Reading the interface of a minibinder for a spider mite ferroxidase

The starting design was a 75-residue minibinder that laid its β-strands against those of a ferroxidase from Tetranychidae, the spider mites. The target sequence may be just one domain of that protein.

Target sequence: MVLTAITQRVNLTAWVIYSKSSQLFYQNGKQYNKFLITRKLSSCCSPDGLMDVNKYEKLSDETLELLCQQFEEMIESRTKLDDSDVELSNGVLTVKLAGNGTYVINKQTPNRQIWLSSPFSGPKRYDWMTDSWIYKRDQTSLQQLLGQEVSKYIDSPVNFDLDSLRKLV

Starting design: GSFLQILITLIVDGEETTFLISLGKEDNELDIIIMVRSASGNVVVYNIEIELDPDEDEHEVEVEVQGVIFRFRVQ

Co-folded model of the target and the binder:
């Protein structure tokens, strides 16, 4: 893959060949049809029916704080994770596990969402549904996905507990 | 769905800047997460959702973040 940045910035060209399999990466080849899609950065407020923003801020902040604490405890208790790093700052939780792969978990206030960048499953958008953060596409919760992926990565069972969030709604 | 995560460090305006870029495609939805970390440790995250034209087999997407343009070709 190649990334392109322009002007006083570094010029990087990136391109990705998607397959139906998440296990494929592409080296820069060459040829393909050219189609241009204008991207859009969005910061608009979501329409009616969304959670009150003050409630969302408390809920999302507590989510990131709980995850930060639980990642820190997990790392501290395991020597195979000595090269790991956990940082929570300005609504962004970053978790680098043993020098490989980085989780980024951040608040997305306009949509009342939490976004996850997983080094194992890519980006996901979570909505608060009843009592947990849910990925609508497969109905799995944020804590389930993190527990499953991290347990597999470190070959040891890990659970994330976000049940206390229900008190904030 | 297919995904990719890339870590890139560039010199932007004389300062070392790290970009963690995540792309994921599910059906015709492309989600992009770009985390930018400055040399001072400041972090900003950009979350971008793009609806792809279902009649096309291949898409070209450009995203400009903090003066850096990332171009992706999505298939």
């Amino acid at each position: 893959m190649v990334l392109t940045a322009i002007t006083q910035r570094v010029n990087l060209t990136a391109w990705v060949i998607y397959s139906k399999s998440s296990q494929l990466f592409y080296q820069n080849g060459k040829q393909y049809n050219k189609f241009l899609i204008t991207r859009k950065l969005s910061s608009c407020c979501s329409p009616d029916g969304l959670m009150d923003v003050n409630k969302y801020e408390k809920l999302s902040d507590e989510t990131l704080e709980l995850l930060c604490q639980q990642f820190e405890e997990m790392i501290e208790s395991r020597t195979k994770l000595d090269d790991s790093d956990v940082e929570l700052s300005n609504g962004v939780l970053t978790v680098k596990l043993a020098g490989n792969g980085t989780y980024v978990i951040n608040k997305q206030t306009p949509n009342r969402q939490i976004w996850l960048s997983s080094p194992f499953s890519g980006p996901k958008r979570y909505d608060w549904m009843t009592d947990s953060w849910i990925y609508k596409r497969d109905q799995t919760s944020l804590q389930q996905l993190l527990g499953q992926e991290v347990s597999k990565y470190i070959d040891s069972p890990v659970n994330f507990d976000l049940d206390s969030l229900r008190k904030l709604v | 769905g297919s995904f990719l995560q890339i870590l890139i460090t560039l010199i932007v305006d004389g300062e070392e800047t790290t970009f963690l870029i995540s792309l994921g495609k599910e059906d015709n939805e492309l989600d992009i997460i770009i985390m930018v970390r400055s040399a001072s440790g400041n972090v900003v995250v950009y979350n971008i959702e793009i609806e792809l034209d279902p009649d096309e087999d291949e898409h070209e997407v450009e995203v400009e973040v903090q003066g850096v343009i990332f171009r992706f070709r999505v298939q």

Every structure and every shift in binding described here was computed, not measured.

Binder Ile33, Met35, Val43 and Val45 covered a patch formed by target Val92, Thr94, Val104, Trp115 and Pro123. Binder Phe3 lay on target residues 120 to 122, while binder Gln5 and Ser22 hydrogen bonded to target Ser117. An acidic cluster, binder Asp27, Glu29, Asp31 and Glu49, paired with target Arg125 and Arg137. This design was the first parent sequence, and each variant was compared with the parent of the moment, which only an improvement replaced.

The first variant was K25E/D27G, and the prediction was no difference in binding. Binder position 25 had no steady contact with either side chain. In the adjoining loop, glycine gave up the salt bridge from Asp27 to target Arg137. The pose shifted and binder Ile69 and Phe70 reached target Ile17 and Val16, which may have offset the loss.

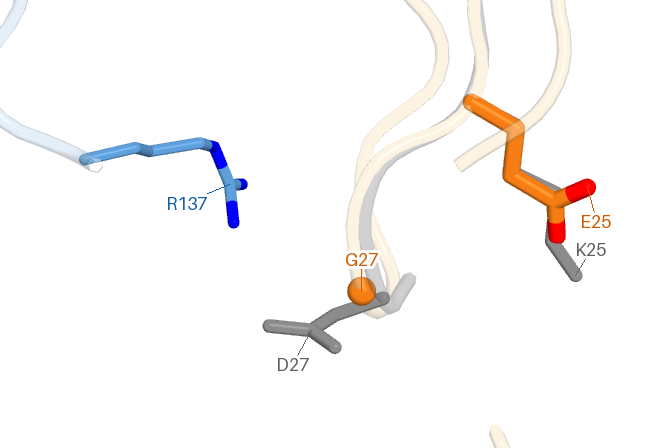
K25E/D27G near target Arg137, with the old binder laid onto the new pose, old side chains gray, new ones orange and target residues blue. Here and below, any dashes link polar atoms that lie close in one sampled model; the text counts only contacts that most of the models share.

The binder was next changed by L4I, with no net effect on predicted binding. Leu4, in its first strand, had no steady partner, and isoleucine only grazed target Leu12 in a shifted pose.

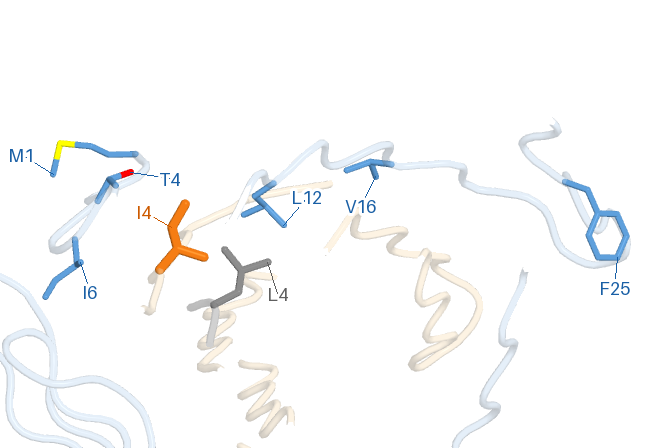
L4I with target Ile6, Leu12, Val16 and Phe25.

Under the F3W/I6E variant, the modelled interaction was favoured. The larger tryptophan kept the contacts of Phe3 and extended to target Pro119. Further along the first strand, Ile6 had only brushed target Leu3, whereas glutamate hydrogen bonded to target Thr7. The pose also moved, so neither change could be credited alone. This variant became the parent sequence.

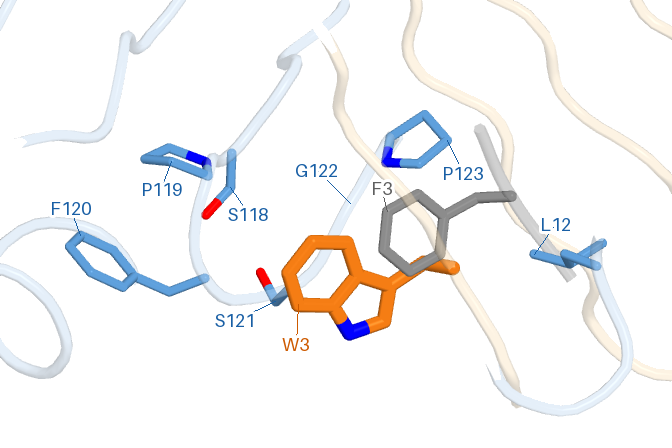
F3W with target Leu12 and the stretch from Ser118 to Pro123.

The expected consequence of I11V/I32F was weakened binding. Shortening binder residue 11 removed a glancing contact with target Tyr18, and residue 32 scarcely reached target Trp115 before or after. The pose shifted, and binder Ser2 and Leu4 left target Leu12, so the harm may have been indirect.

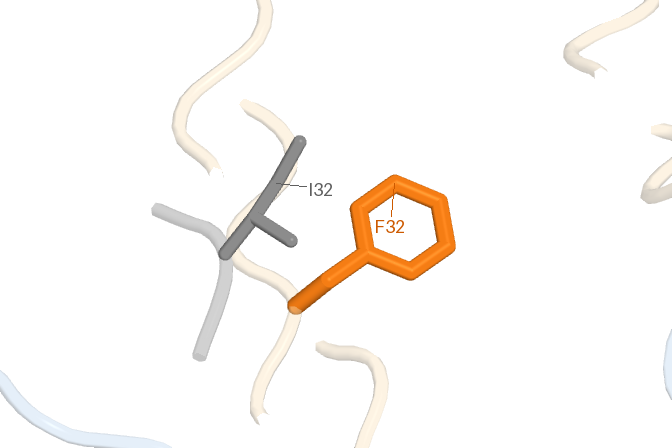
I32F, with no target residue close enough to be drawn.

Bearing L23A/Q66E, the binder was predicted to bind more strongly. Alanine relinquished most of the packing of Leu23, in the second strand, on target Leu12, and loop position 66 stayed clear of the target. Binder Leu4 gained target Thr13 and Ala14, and binder Leu20 gained target Val104, although other contacts lapsed. The smaller side chain may have let its neighbours settle, but it was not tested alone. Both changes entered the parent sequence.

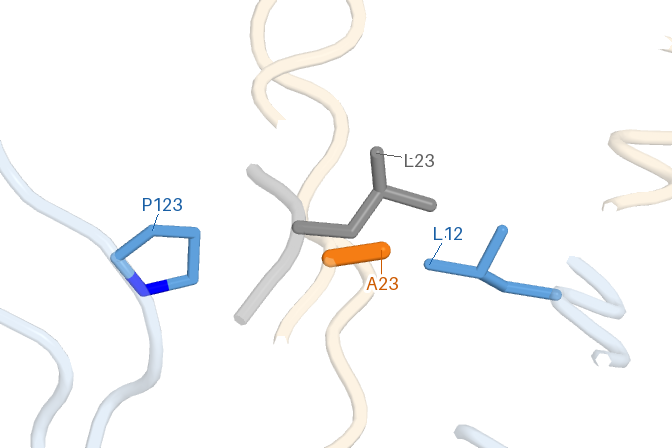
L23A with target Leu12 and Pro123.

For D31Q/R71K, the prediction was reduced binding. In the binder's third strand, glutamine lost both the salt bridge from Asp31 to target Arg125 and the packing on target Trp115. Lysine kept the backbone bond from Arg71 to target Trp15 and its packing on target Trp15 and Ile17. The visible losses thus lay at position 31, though either change could have contributed.

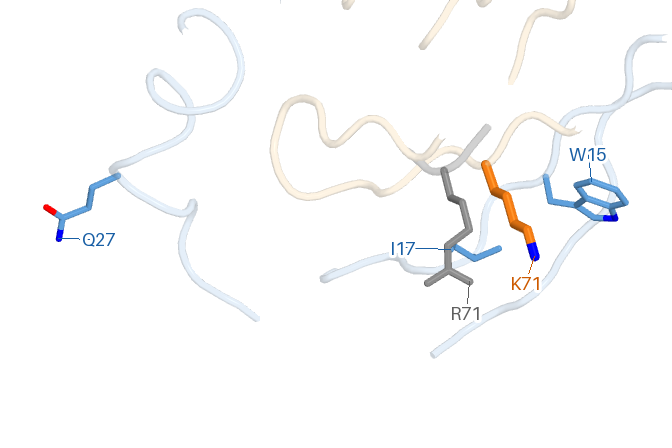
R71K with target Trp15, Ile17 and Gln27.

Changing the binder by D31A/V63Y had no net effect on computed binding. Alanine also lost the salt bridge but still packed on target Trp115, Pro123 and Arg125, and binder position 63 made no steady contact. Binder Glu26 gained a salt bridge to target Arg137, as it had in the previous variant. Fit against Trp115 therefore seemed to matter more than charge at position 31.

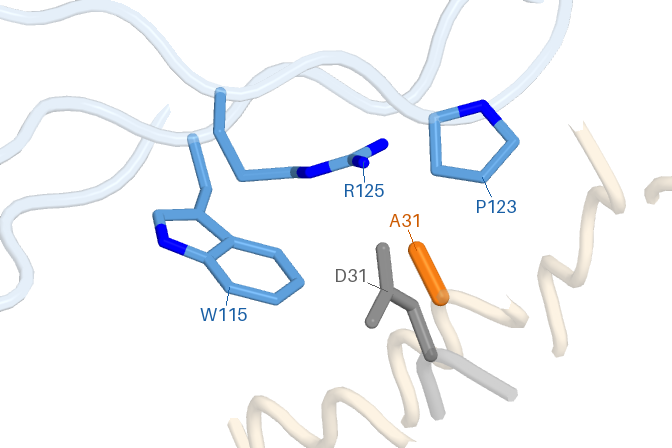
D31A with target Trp115, Pro123 and Arg125.

Under Q5R, the predicted interaction was unaffected. Arginine kept the hydrogen bonds of Gln5 to target Ser117 and the backbone of target Thr102, and added one to the Ser117 backbone. Binder Trp3 lost target Pro119 and binder Leu20 lost target Val104, perhaps cancelling the gain.

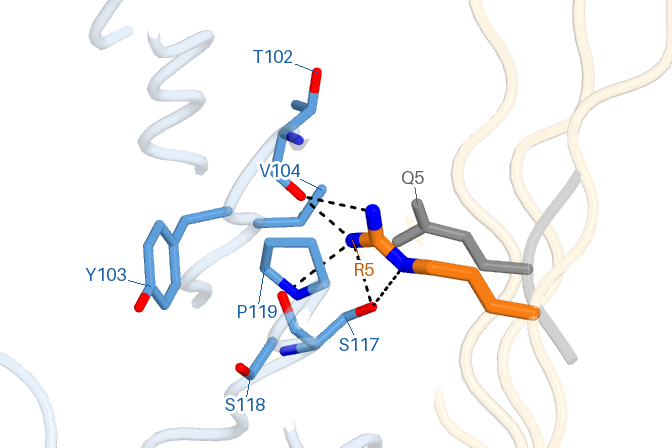
Q5R with target Thr102, Val104, Ser117 and Pro119.

The modelled consequence of L20F/D31G was severely weakened binding. Phenylalanine kept the contacts of Leu20 with target Thr102 and Val104 and reached target Ser117, but binder Met35 came off target Thr94. Glycine lost the salt bridge and nearly all the packing of Asp31. Glycine tends to destabilise strands and the ring may have crowded its neighbours, but the two effects could not be separated.

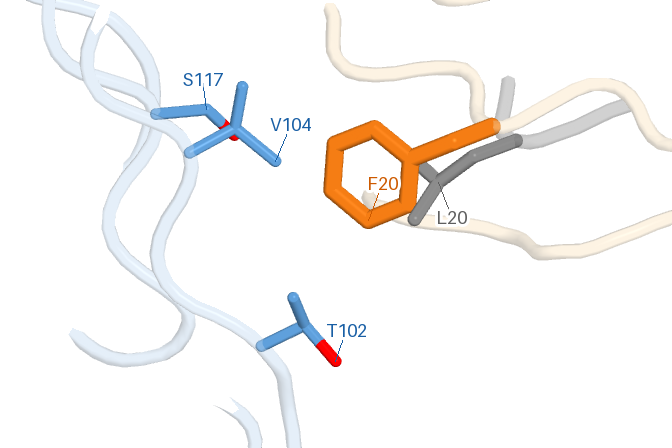
L20F with target Thr102, Val104 and Ser117.

Bearing Q5S/E26D, the binder was expected to bind less strongly. Serine lost the hydrogen bonds of Gln5 to target Thr102 and Ser117, while binder Asp26 gained a salt bridge to target Arg137. Since glutamine and arginine both spanned the gap, position 5 probably needed a long polar side chain.

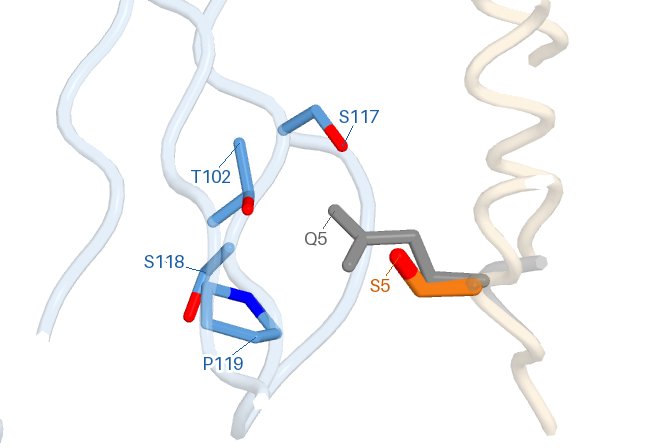
Q5S with target Thr102, Ser117, Ser118 and Pro119.

E49Q came next, and the prediction was enhanced binding. In the binder's fourth strand, a salt bridge to target Arg125 became a neutral hydrogen bond. Binder Glu29 and Asp31 already paired with that arginine, so the amide plausibly eased the crowding of negative charge while keeping the contact. This single change was carried into the parent sequence.

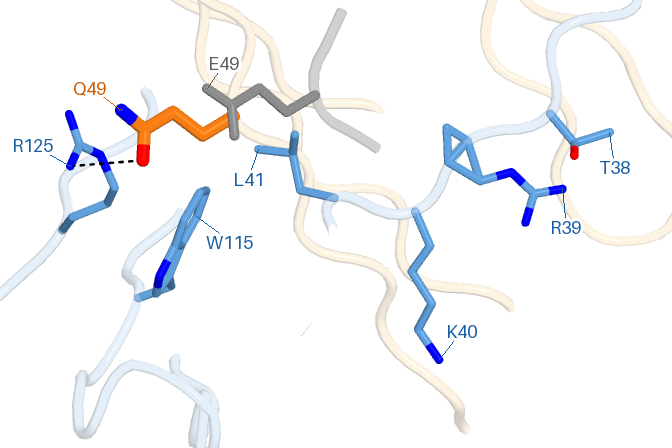
E49Q with target Arg39, Leu41, Trp115 and Arg125.

When the binder was changed by G24V/F72Y, predicted binding was impaired. Valine packed on target Pro123, which Gly24 had hardly met, but binder Asp31 lost that contact. Tyrosine lay on target Ala14 as Phe72 had, while nearby binder Val74 left target Leu12. Added bulk at either site may have displaced useful packing.

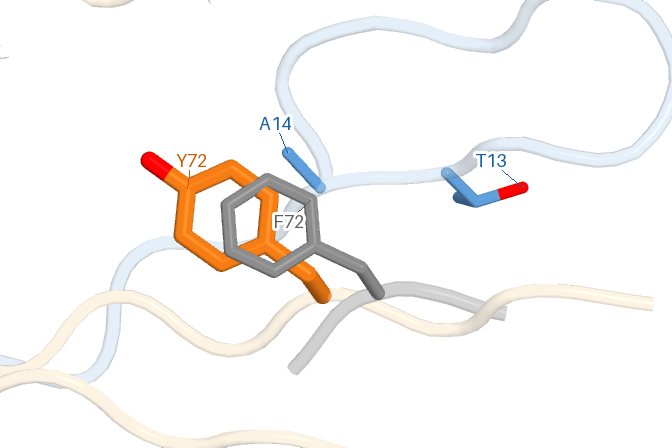
F72Y with target Thr13 and Ala14.

Under I69Y, the computed interaction was unaffected. Ile69, in the binder's sixth strand, had backbone bonds and packing with target Ile17 and Tyr18. Tyrosine held Ile17 and traded Tyr18 for packing on target Ser19, apparently an even exchange.

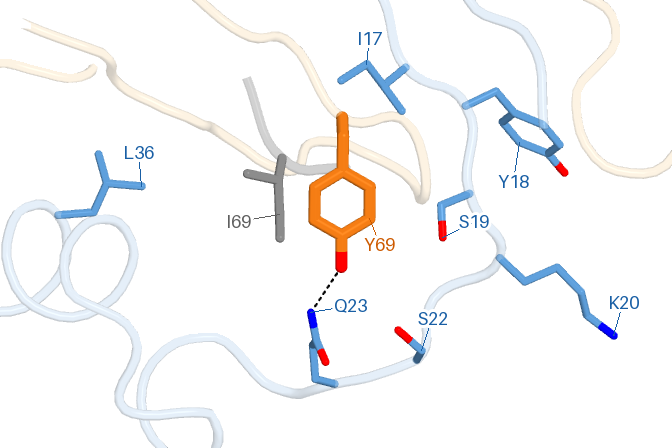
I69Y with target Ile17, Tyr18, Ser19 and Leu36.

The predicted consequence of Q5R, now on the parent carrying Gln49, was preserved binding. Again the extra bond to target Ser117 came with lost packing by binder Trp3 and Leu20.

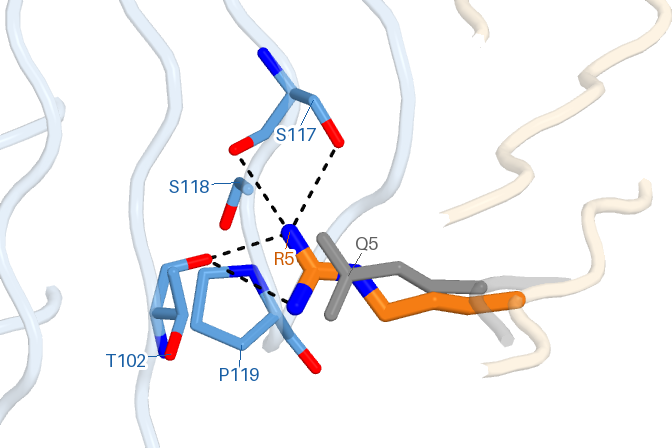
Q5R with target Thr102, Ser117, Ser118 and Pro119.

Bearing W3F/I48F, the binder was modelled to bind with much the same strength. Phe3 stopped packing on target Arg9 but kept its backbone bond there and still covered target Pro119 to Gly122. Binder position 48 only skimmed the target with either side chain.

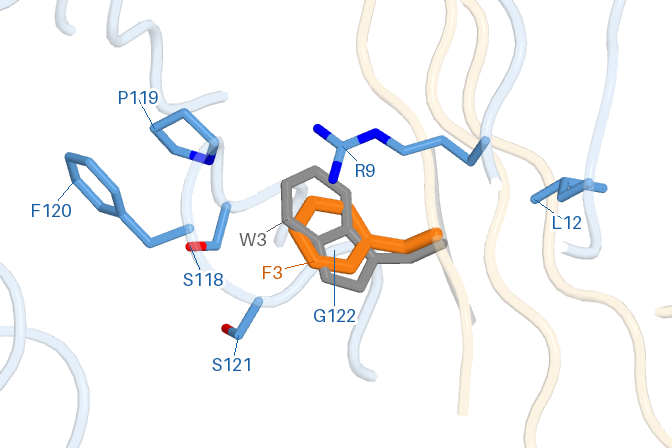
W3F with target Arg9, Leu12 and Ser118 to Gly122.

For W3F/V45A, the prediction was no real difference in binding. Phe3 behaved as before, and alanine retained the packing of Val45 on target Val92 and Asn106. Together, these two variants suggested that either aromatic ring served at position 3 in this parent.

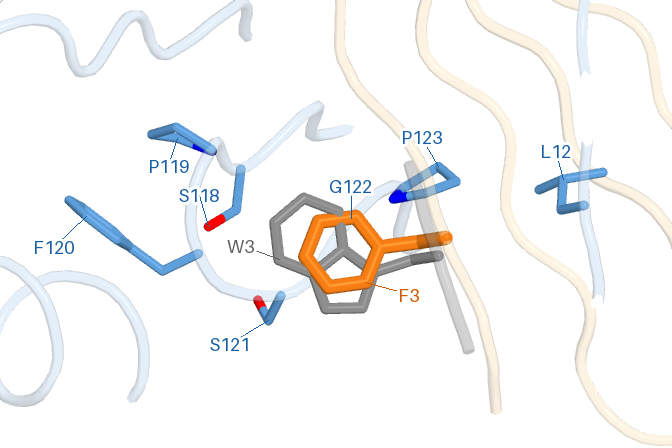
W3F with target Leu12 and Ser118 to Pro123.

Changing the binder by Q5R/I69K had no net effect on expected binding. Arg5 repeated its trade of packing for a hydrogen bond. Lys69 kept the backbone bond to target Ile17, lost target Tyr18 and sat near the like charge of target Lys34. The tolerance at position 69 may reflect a contact made largely through the backbone.

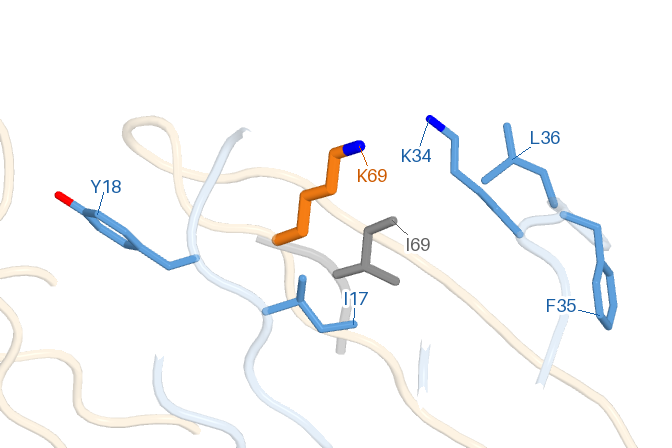
I69K with target Ile17, Tyr18, Lys34 and Leu36.

The best design overall carried F3W/I6E/L23A/E49Q/Q66E. It was predicted to bind far better than the start, with a confidently modelled interface in which the binder's final strand and its flanking loops paired along target Asn11 to Lys20.

Final design: GSWLQELITLIVDGEETTFLISAGKEDNELDIIIMVRSASGNVVVYNIQIELDPDEDEHEVEVEVEGVIFRFRVQ

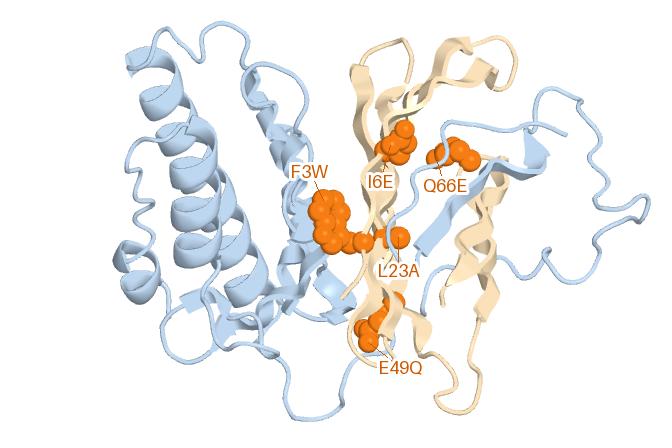
The whole final complex, with the target pale blue, the binder pale orange and the side chains that differ from the start as orange spheres.

For this target, the predictions favoured a binder with an aromatic ring at position 3 over target Pro119 to Gly122, and a long hydrogen bond donor at position 5 reaching target Thr102 and Ser117. The best model kept nonpolar side chains at binder positions 20, 33, 35, 43 and 45 across the target's sheet, and backbone pairing from binder residues 67 to 75. Around target Arg125, the predictions favoured neutral glutamine at binder position 49 beside acidic Glu29, with aspartate or alanine at 31 packing on target Trp115. Glu6, Ala23 and Glu66 were worth keeping, though none was tested alone.

The changes to avoid, each judged only as part of a pair, were serine at binder position 5, glycine or glutamine at 31, and extra bulk at 20, 24, 32 or 72. An added salt bridge was no guarantee of better predicted binding, and the one isolated improvement came from replacing a salt bridge with a hydrogen bond.